Notes on a designed minibinder for a staphylococcal DUF2513 domain-containing protein

The target is a DUF2513 domain-containing protein from Staphylococcaceae, and the sequence used may be one domain of it.

Target sequence: MKLNHDLVREVLLEIEEMKQFGEPLYNHDFKESKVFNIYKRDDILYTLQKLHEAGFISWTPNWASGKLITYAINDITWNGHQFLDDVRGDIVWEETKKHASKLGSVSIPVLQTVASSFINGTLGLS

Starting binder sequence: SIVEETERNIAALQLVVDSARKYGFYELAAEAEADLEALKAEAKEVIASGEQEEFDKLKDKVLDVMVDVADNASKEVIQEIVIIQNKYLNQ

All structures and binding outcomes below are computed predictions; none has been measured in the laboratory.

The first candidate carries two substitutions in the starting binder, Asp71→Leu and Leu89→Val. It ranks far worse, so the starting design remains the template. Asp71 lies in the binder's third helix, where it hydrogen-bonds to target Asn27, packs against target Lys31 and forms a salt bridge with target Arg41. Leu89, in the fourth helix, packs on target Ala64. The modelled candidate has no reliable placement on the target, so its new contacts cannot be read. Leucine cannot replace the charge of aspartate, which probably contributes to the loss, though the two changes are not separated.

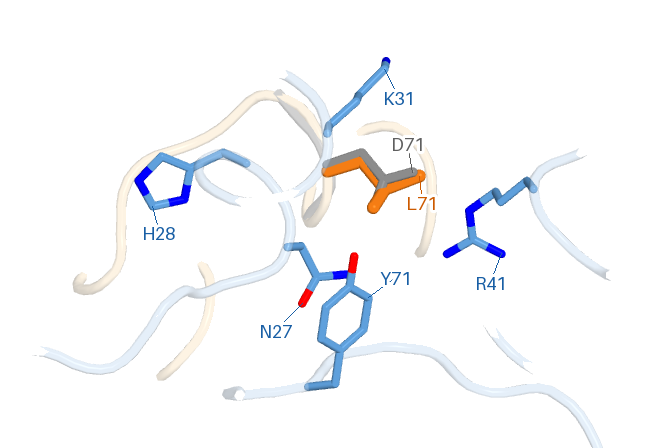
Asp71→Leu laid onto the template's pose, with the old side chain in gray, the new one in orange and target residues Asn27, His28, Lys31, Arg41 and Tyr71 in blue. Throughout, dashed lines are the polar contacts of just the one model drawn; a bond that most other predictions lack is treated as absent in the text.

The second candidate combines Asp60→Glu, Ser74→Asn and Ile78→Val. It is inferior by the score, and the template is unchanged. In helix 3, binder Asp60 has a salt bridge with target Lys67, while Glu60 makes only marginal contact with it. Residue 74, in the loop before helix 4, grazes target His28 either way. In helix 4, Ile78 packs on target Tyr26, Asn27 and Thr70; the smaller valine keeps Tyr26 and Thr70 but loses Asn27. The weakened salt bridge and the reduced packing may both contribute.

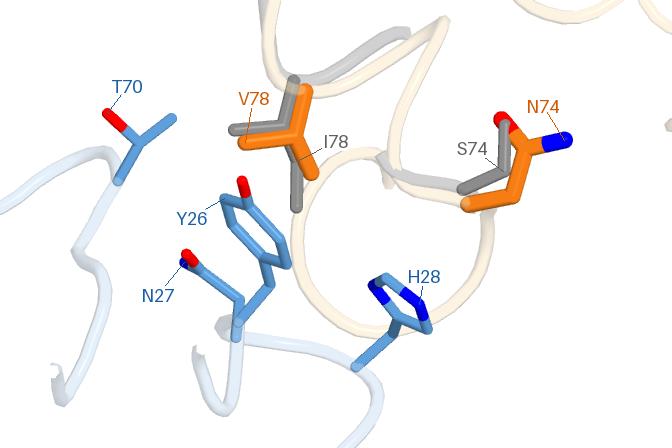
Ile78→Val and Ser74→Asn, shown with target residues Tyr26, Asn27, His28 and Thr70.

The next candidate brings together Asp64→Ile, Ser74→Thr and Gln85→Met. A large predicted loss follows, and the template stays. Binder Asp64, in helix 3, forms a salt bridge with target Lys67. Gln85, in helix 4, packs on target Asn62, Ala64 and Ile69 and hydrogen-bonds to the backbone of target Trp63. Ser74 has only a slight contact with target His28. The candidate does not dock with confidence. Isoleucine has no charge to pair with the target lysine, a plausible cause, but this trial cannot divide the blame among three changes.

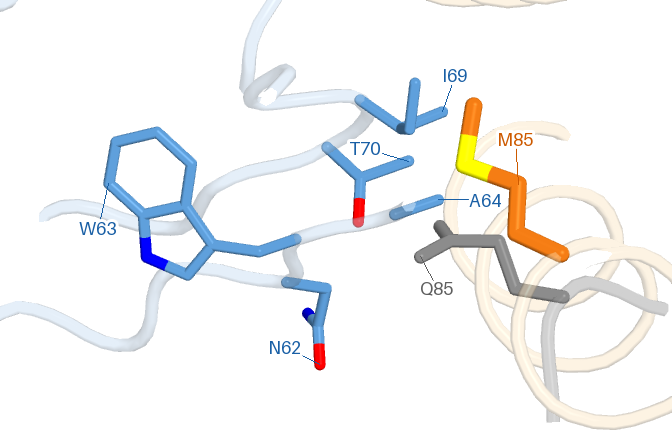
Gln85→Met laid onto the template's pose, near target residues Asn62, Trp63, Ala64, Ile69 and Thr70.

Two helix 3 positions change in the following candidate: Val67→Leu and Asn72→Asp. It is expected to be a much weaker binder, and it is not carried forward. In the template, binder Val67 packs on target Lys67 and Ile69, and binder Asn72 hydrogen-bonds to target Lys31. No dependable arrangement is predicted for the altered pair. The larger leucine may fit poorly where valine sits, but the simultaneous change at 72 leaves this open.

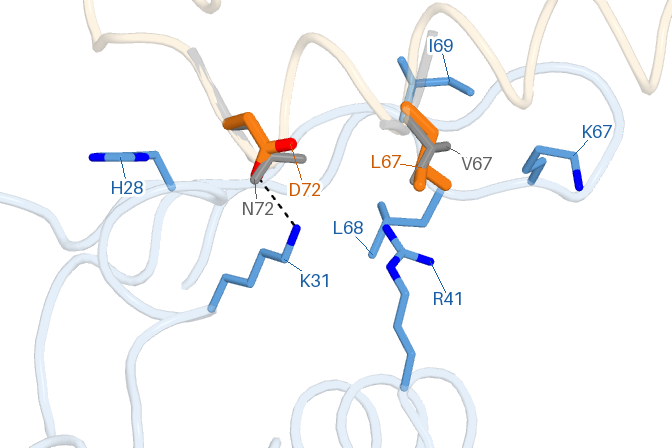
Val67→Leu and Asn72→Asp, with target residues His28, Lys31, Arg41, Lys67, Leu68 and Ile69.

The next substitutions are Lys59→Glu in helix 3 and Glu80→Gln in helix 4. This candidate ranks better and becomes the new template. Binder Lys59 both packs on target Ser65 and hydrogen-bonds to it; Glu59 retains the hydrogen bond without the packing. Residue 80 has no steady target contact before or after. The listed contacts therefore do not explain the gain, and neither substitution can be credited alone.

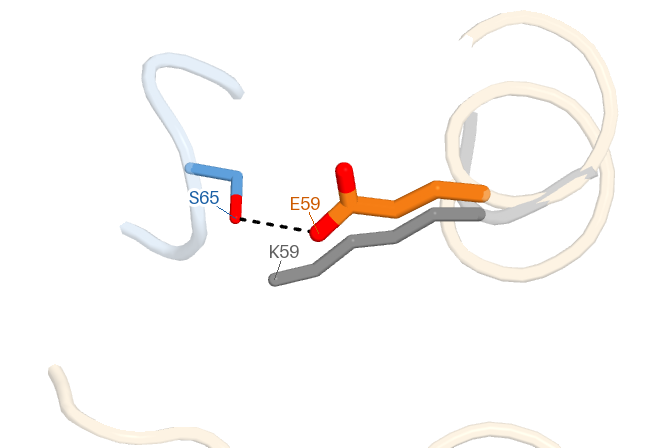
Lys59→Glu beside target Ser65.

Starting from that template, a candidate takes Asn72→Arg and Val82→Leu. The modelled interface deteriorates severely, and the template is kept. Binder Asn72 hydrogen-bonds to target Lys31, whereas Arg72 merely grazes target His28. In helix 4, Val82 lightly touches target Asn62 and Thr70; Leu82 packs on Asn62 but no longer reaches Thr70. Arginine and the target lysine are both positively charged, so repulsion is a reasonable suspicion at position 72.

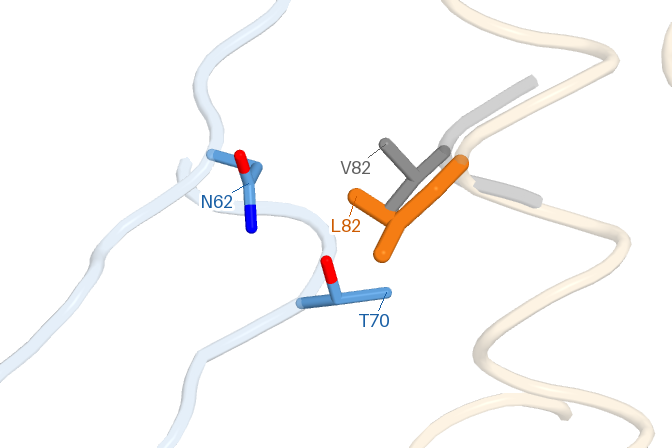
Val82→Leu, with target residues Asn62 and Thr70.

Here the pair is Asp71→Glu in helix 3 and Lys75→Leu in helix 4. The candidate ranks far worse, leaving the template as it was. Binder Asp71 hydrogen-bonds to target Asn27, packs on target Lys31 and pairs with target Arg41; binder Lys75 packs on target Tyr26. The prediction offers no trustworthy pose for the replacements. Glutamate keeps the negative charge but is longer, so the size of residue 71 may matter. The lost lysine at 75 could equally be responsible.

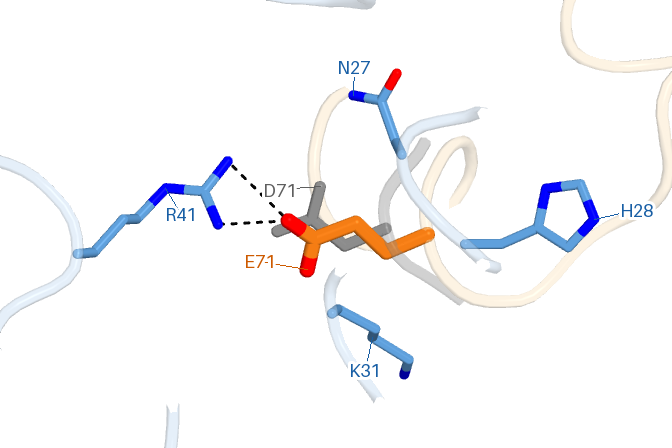
Asp71→Glu near target residues Asn27, His28, Lys31 and Arg41.

The next candidate has Ile2→Leu in helix 1 and Gln85→Met in helix 4. It is far superior by the score and is carried forward as the template. Residue 2 has no steady target contact in either version. Binder Gln85 hydrogen-bonds to the backbone of target Trp63 and packs on target Ile69; Met85 gives up that hydrogen bond and packs on Asn62, Trp63 and Ile69. Broader nonpolar packing plausibly helps, although Ile2→Leu accompanies it. Since methionine at 85 is well tolerated here, the earlier failure containing it more likely stems from its companions.

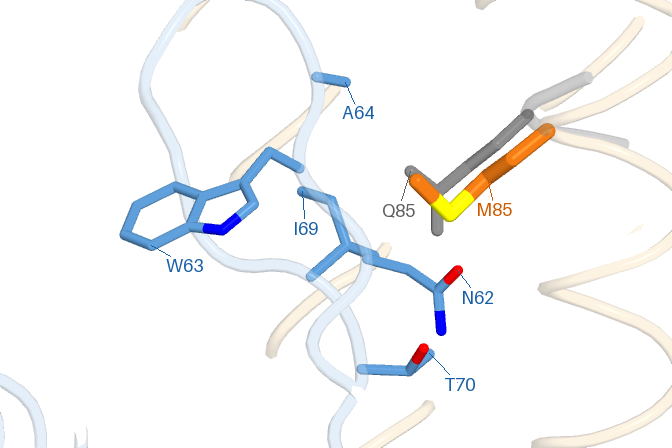
Gln85→Met, with target residues Asn62, Trp63, Ala64, Ile69 and Thr70.

Now binder Val67→Gln is paired with Asn90→Ile. This is a predicted loss, and the template does not change. Val67 packs on target Lys67 and Ile69. Gln67 instead hydrogen-bonds to target Arg41 and to the backbone of target Leu68, and packs on Arg41 and Lys67, but its contact with Ile69 is gone. Near the binder's end, Asn90 has a marginal contact with target Trp63 that Ile90 lacks. New polar contacts evidently do not compensate here; losing nonpolar packing on Ile69 may be part of the cost.

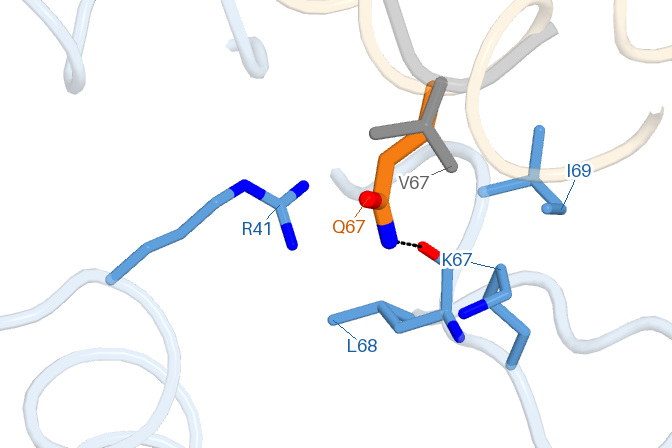
Val67→Gln, with target residues Arg41, Lys67, Leu68 and Ile69.

Three substitutions follow: Leu63→Phe, Ala73→Ser and Val82→Leu. The candidate is expected to be a weaker binder, and the template holds. In helix 3, Leu63 packs on target Ala64, Lys67 and Ile69; Phe63 keeps all three and adds Ser65. Residue 73 only brushes target His28 in both versions. In helix 4, Val82 packs on target Asn62 and Thr70, but Leu82 keeps only Asn62. The lost Thr70 contact is a possible cause, and the extra contact from the bulkier phenylalanine does not rescue the design.

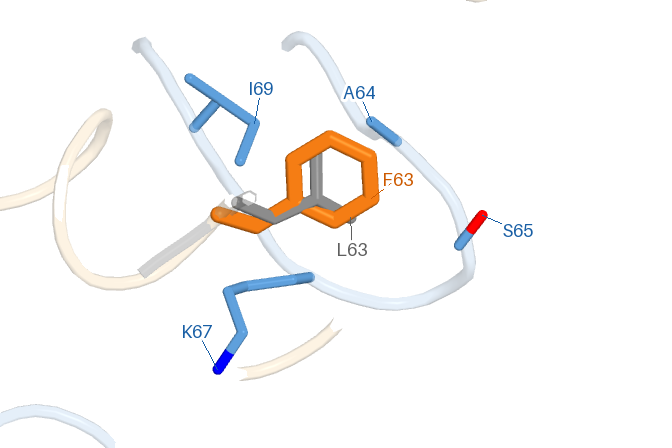
Leu63→Phe, with target residues Ala64, Ser65, Lys67 and Ile69.

The next set is Phe25→Leu in a loop, with Leu58→Phe and Asp68→Glu in helix 3. The modelled interface improves, and this candidate becomes the template. None of these binder residues has a steady target contact before or after substitution. The contacts thus offer no explanation, and the gain belongs to the set rather than to any one member.

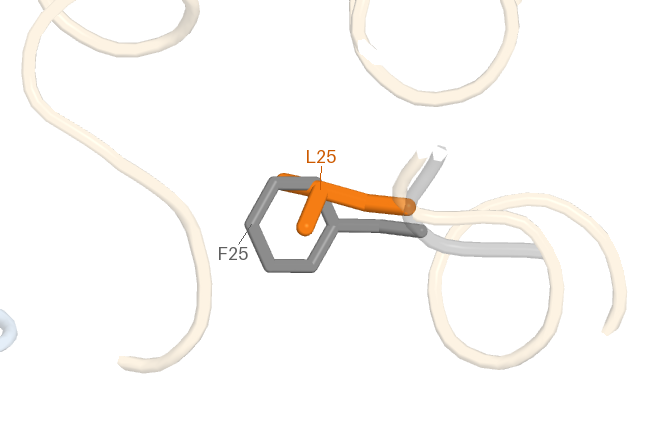
Phe25→Leu, with no target residue close enough to be drawn.

To the updated template are added Val46→Ile in helix 2, Asn72→Asp in helix 3 and Ile78→Val in helix 4. The result is inferior by the score, so the additions are dropped. Residue 46 does not steadily touch the target. Asp72 replaces the hydrogen bond to target Lys31 with a salt bridge, and binder Gln79 gains a hydrogen bond to target Tyr26. Val78, however, again loses target Asn27 while keeping Tyr26 and Thr70. The smaller side chain at 78 may cost more than the new polar contacts return.

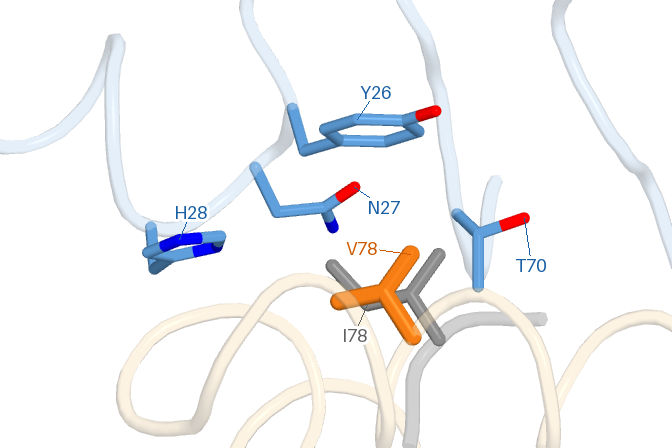
Ile78→Val, with target residues Tyr26, Asn27, His28 and Thr70.

Two helix 3 residues are altered next, Glu59→Arg and Leu63→Lys. The prediction is a large loss, and the template stands. Binder Glu59 hydrogen-bonds to target Ser65, and binder Leu63 packs on target Ala64, Lys67 and Ile69. The new pair is not placed reliably. A positive lysine at 63 would probably be unfavorable near target Lys67, though the effect of Arg59 is not isolated.

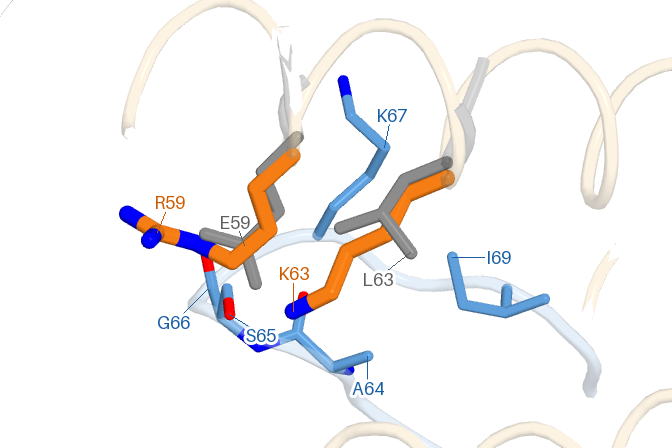
Leu63→Lys and Glu59→Arg laid onto the template's pose, with target residues Ala64, Ser65, Gly66, Lys67 and Ile69.

Glu59→Gln is then tried together with Leu89→Ile. The candidate ranks about level with the template, which is retained. Gln59 keeps the hydrogen bond to target Ser65, and residue 89 has the same slight contact with target Ala64 as before. The near-identical contacts fit the unchanged ranking: a neutral polar side chain appears able to do the job of glutamate at 59.

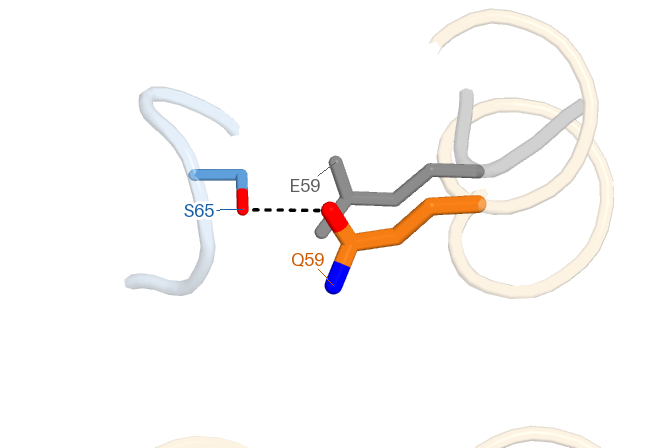
Glu59→Gln beside target Ser65.

Another candidate joins Val67→Trp to Asn72→Gln, both in helix 3. It ranks far worse, and the template is untouched. The original binder valine packs on target Lys67 and Ile69, and the asparagine hydrogen-bonds to target Lys31. With the replacements, no binding arrangement is predicted confidently. Tryptophan is much larger than valine, so crowding is a likely contributor, but glutamine at 72 may also contribute.

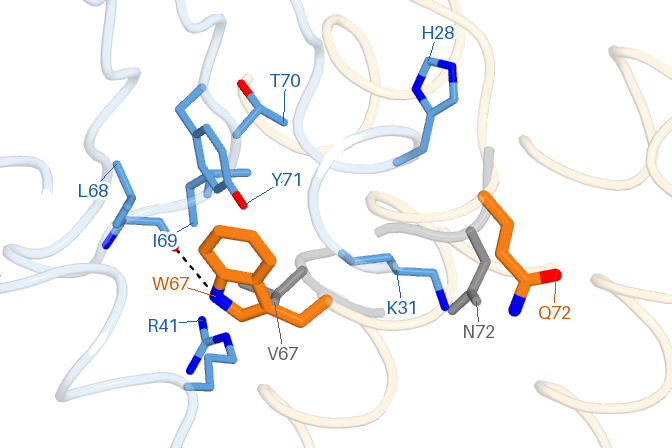
Val67→Trp and Asn72→Gln, with target residues His28, Lys31, Arg41, Leu68, Ile69, Thr70 and Tyr71.

The following candidate contains Glu5→Lys and Leu15→Ala in helix 1, plus Met66→Ile in helix 3. No meaningful change is predicted, and the template remains. Lys5 acquires a faint contact with target Ser65, residue 15 has no steady contact, and residue 66 lightly touches target Ile69 in both forms. Unchanged binder Leu89 now packs on target Ala64. These small differences fit a level result.

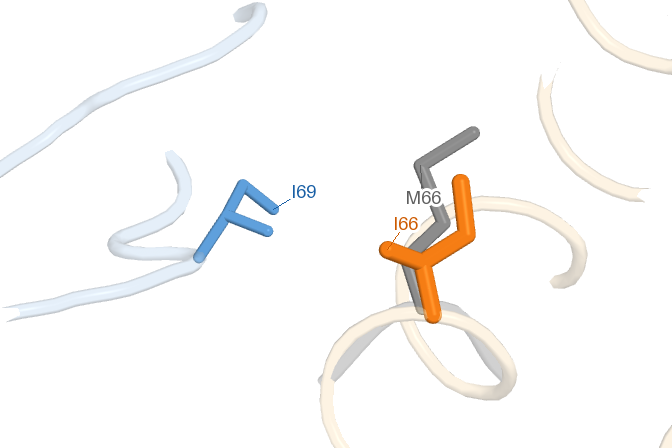
Met66→Ile near target Ile69.

Asp71→Gly in helix 3 is tested alongside Asn90→Ala near the binder's end. The candidate is expected to be a far weaker binder and is set aside. In the template, Asp71 hydrogen-bonds to target Asn27 and forms a salt bridge with target Arg41, while Asn90 hydrogen-bonds to the backbone of target Trp63. The altered binder has no dependable pose. Neither glycine nor alanine has a polar side chain to replace these interactions, which probably explains at least part of the loss.

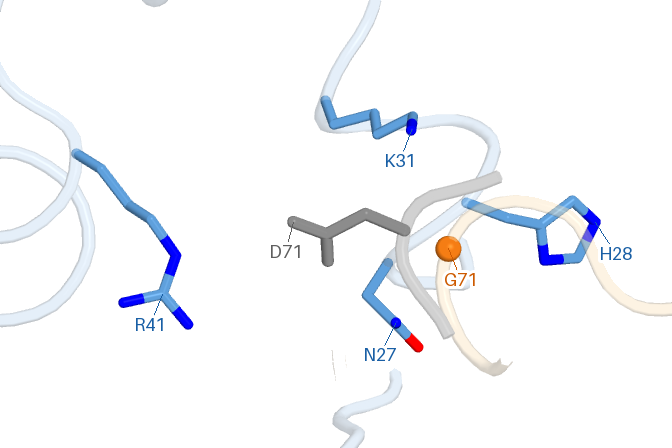
Asp71→Gly, with target residues Asn27, His28, Lys31 and Arg41.

Asp71→Trp is combined with Lys75→Leu. Again the template is kept, because the modelled interface becomes far worse. The substitutions remove the aspartate that contacts target Asn27 and Arg41 and the lysine that packs on target Tyr26, and the model does not settle on a credible placement. Tryptophan is bulky and uncharged, so it cannot restore the salt bridge to Arg41; the share due to Leu75 is unknown.

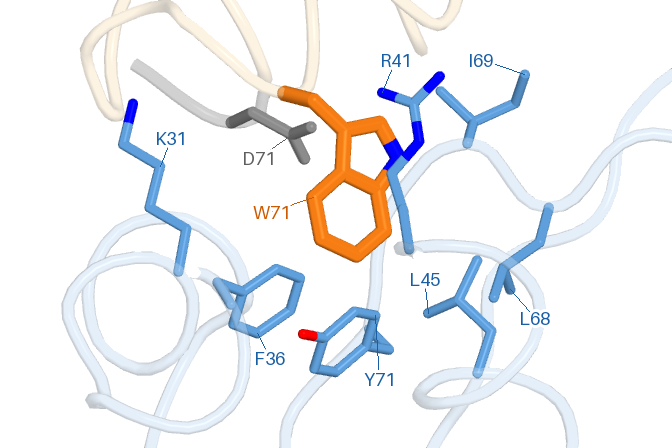
Asp71→Trp, with target residues Lys31, Phe36, Arg41, Leu45, Leu68, Ile69 and Tyr71.

The last candidate pairs Met66→Phe with Ala70→Ile in helix 3. It ranks far worse, so the template is final. Binder Met66 only grazes target Ile69, and binder Ala70 lightly touches target Asn27, His28, Ile69 and Thr70. The larger residues leave the model without a confident pose. Added bulk at a close-fitting surface is a plausible reason, but the two positions are not tested separately.

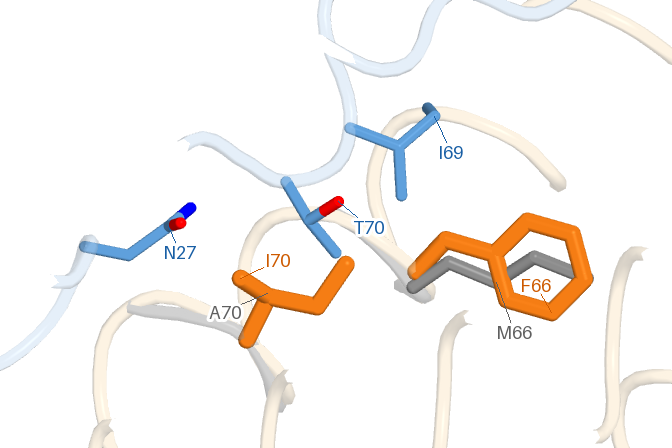
Ala70→Ile and Met66→Phe laid onto the template's pose, with target residues Asn27, Ile69 and Thr70.

The best design overall is the candidate with Phe25→Leu, Leu58→Phe and Asp68→Glu, which also carries Lys59→Glu, Glu80→Gln, Ile2→Leu and Gln85→Met from earlier rounds. It ranks far better than the starting binder, and its predicted interface is confident.

Final binder sequence: SLVEETERNIAALQLVVDSARKYGLYELAAEAEADLEALKAEAKEVIASGEQEEFDKFEDKVLDVMVEVADNASKEVIQQIVIIMNKYLNQ

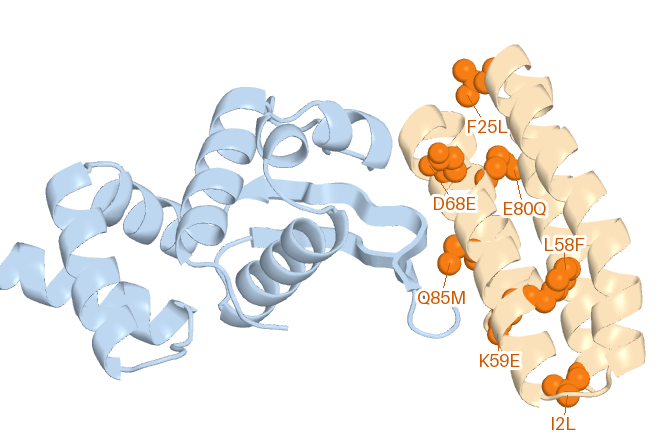
The whole final complex, with the target in pale blue, the binder in pale orange and the side chains that differ from the start as orange spheres.

For this target, the predictions favor a binder whose third and fourth helices carry most of the interface. On helix 3, acidic residues suit the target's basic side chains: Asp60 and Asp64 pair with Lys67, and Asp71 pairs with Arg41 while hydrogen-bonding to Asn27. Every replacement tried at 71 (leucine, glutamate, glycine and tryptophan) accompanies a large loss, though always with a second change. Asparagine at 72 is the safest choice tested for meeting Lys31; aspartate can form a salt bridge there, but no design containing it improves. At 59, glutamate or glutamine can hydrogen-bond to Ser65.

Between these polar contacts, the predictions favor nonpolar side chains of moderate size. Leu63 and Val67 pack on Lys67 and Ile69, and no replacement tried at either position yields a gain. On helix 4, Ile78 reaches Tyr26, Asn27 and Thr70, Val82 covers Asn62 and Thr70, and Met85 packs on Asn62, Trp63 and Ile69. Lys75 against Tyr26 and Asn90 at the Trp63 backbone also look worth keeping, although their substitutions are never tested alone.

What to avoid, on this evidence, is removing the acidic residues that face Lys67 and Arg41, placing positive charge near Lys31 or Lys67, and adding bulk at 67 or across 66 and 70. Trimming Ile78 to valine is also unpromising, as both designs that include it rank worse. Finally, positions away from the target deserve attention: one set of substitutions without steady target contacts gives a predicted gain, even though the contacts do not reveal why.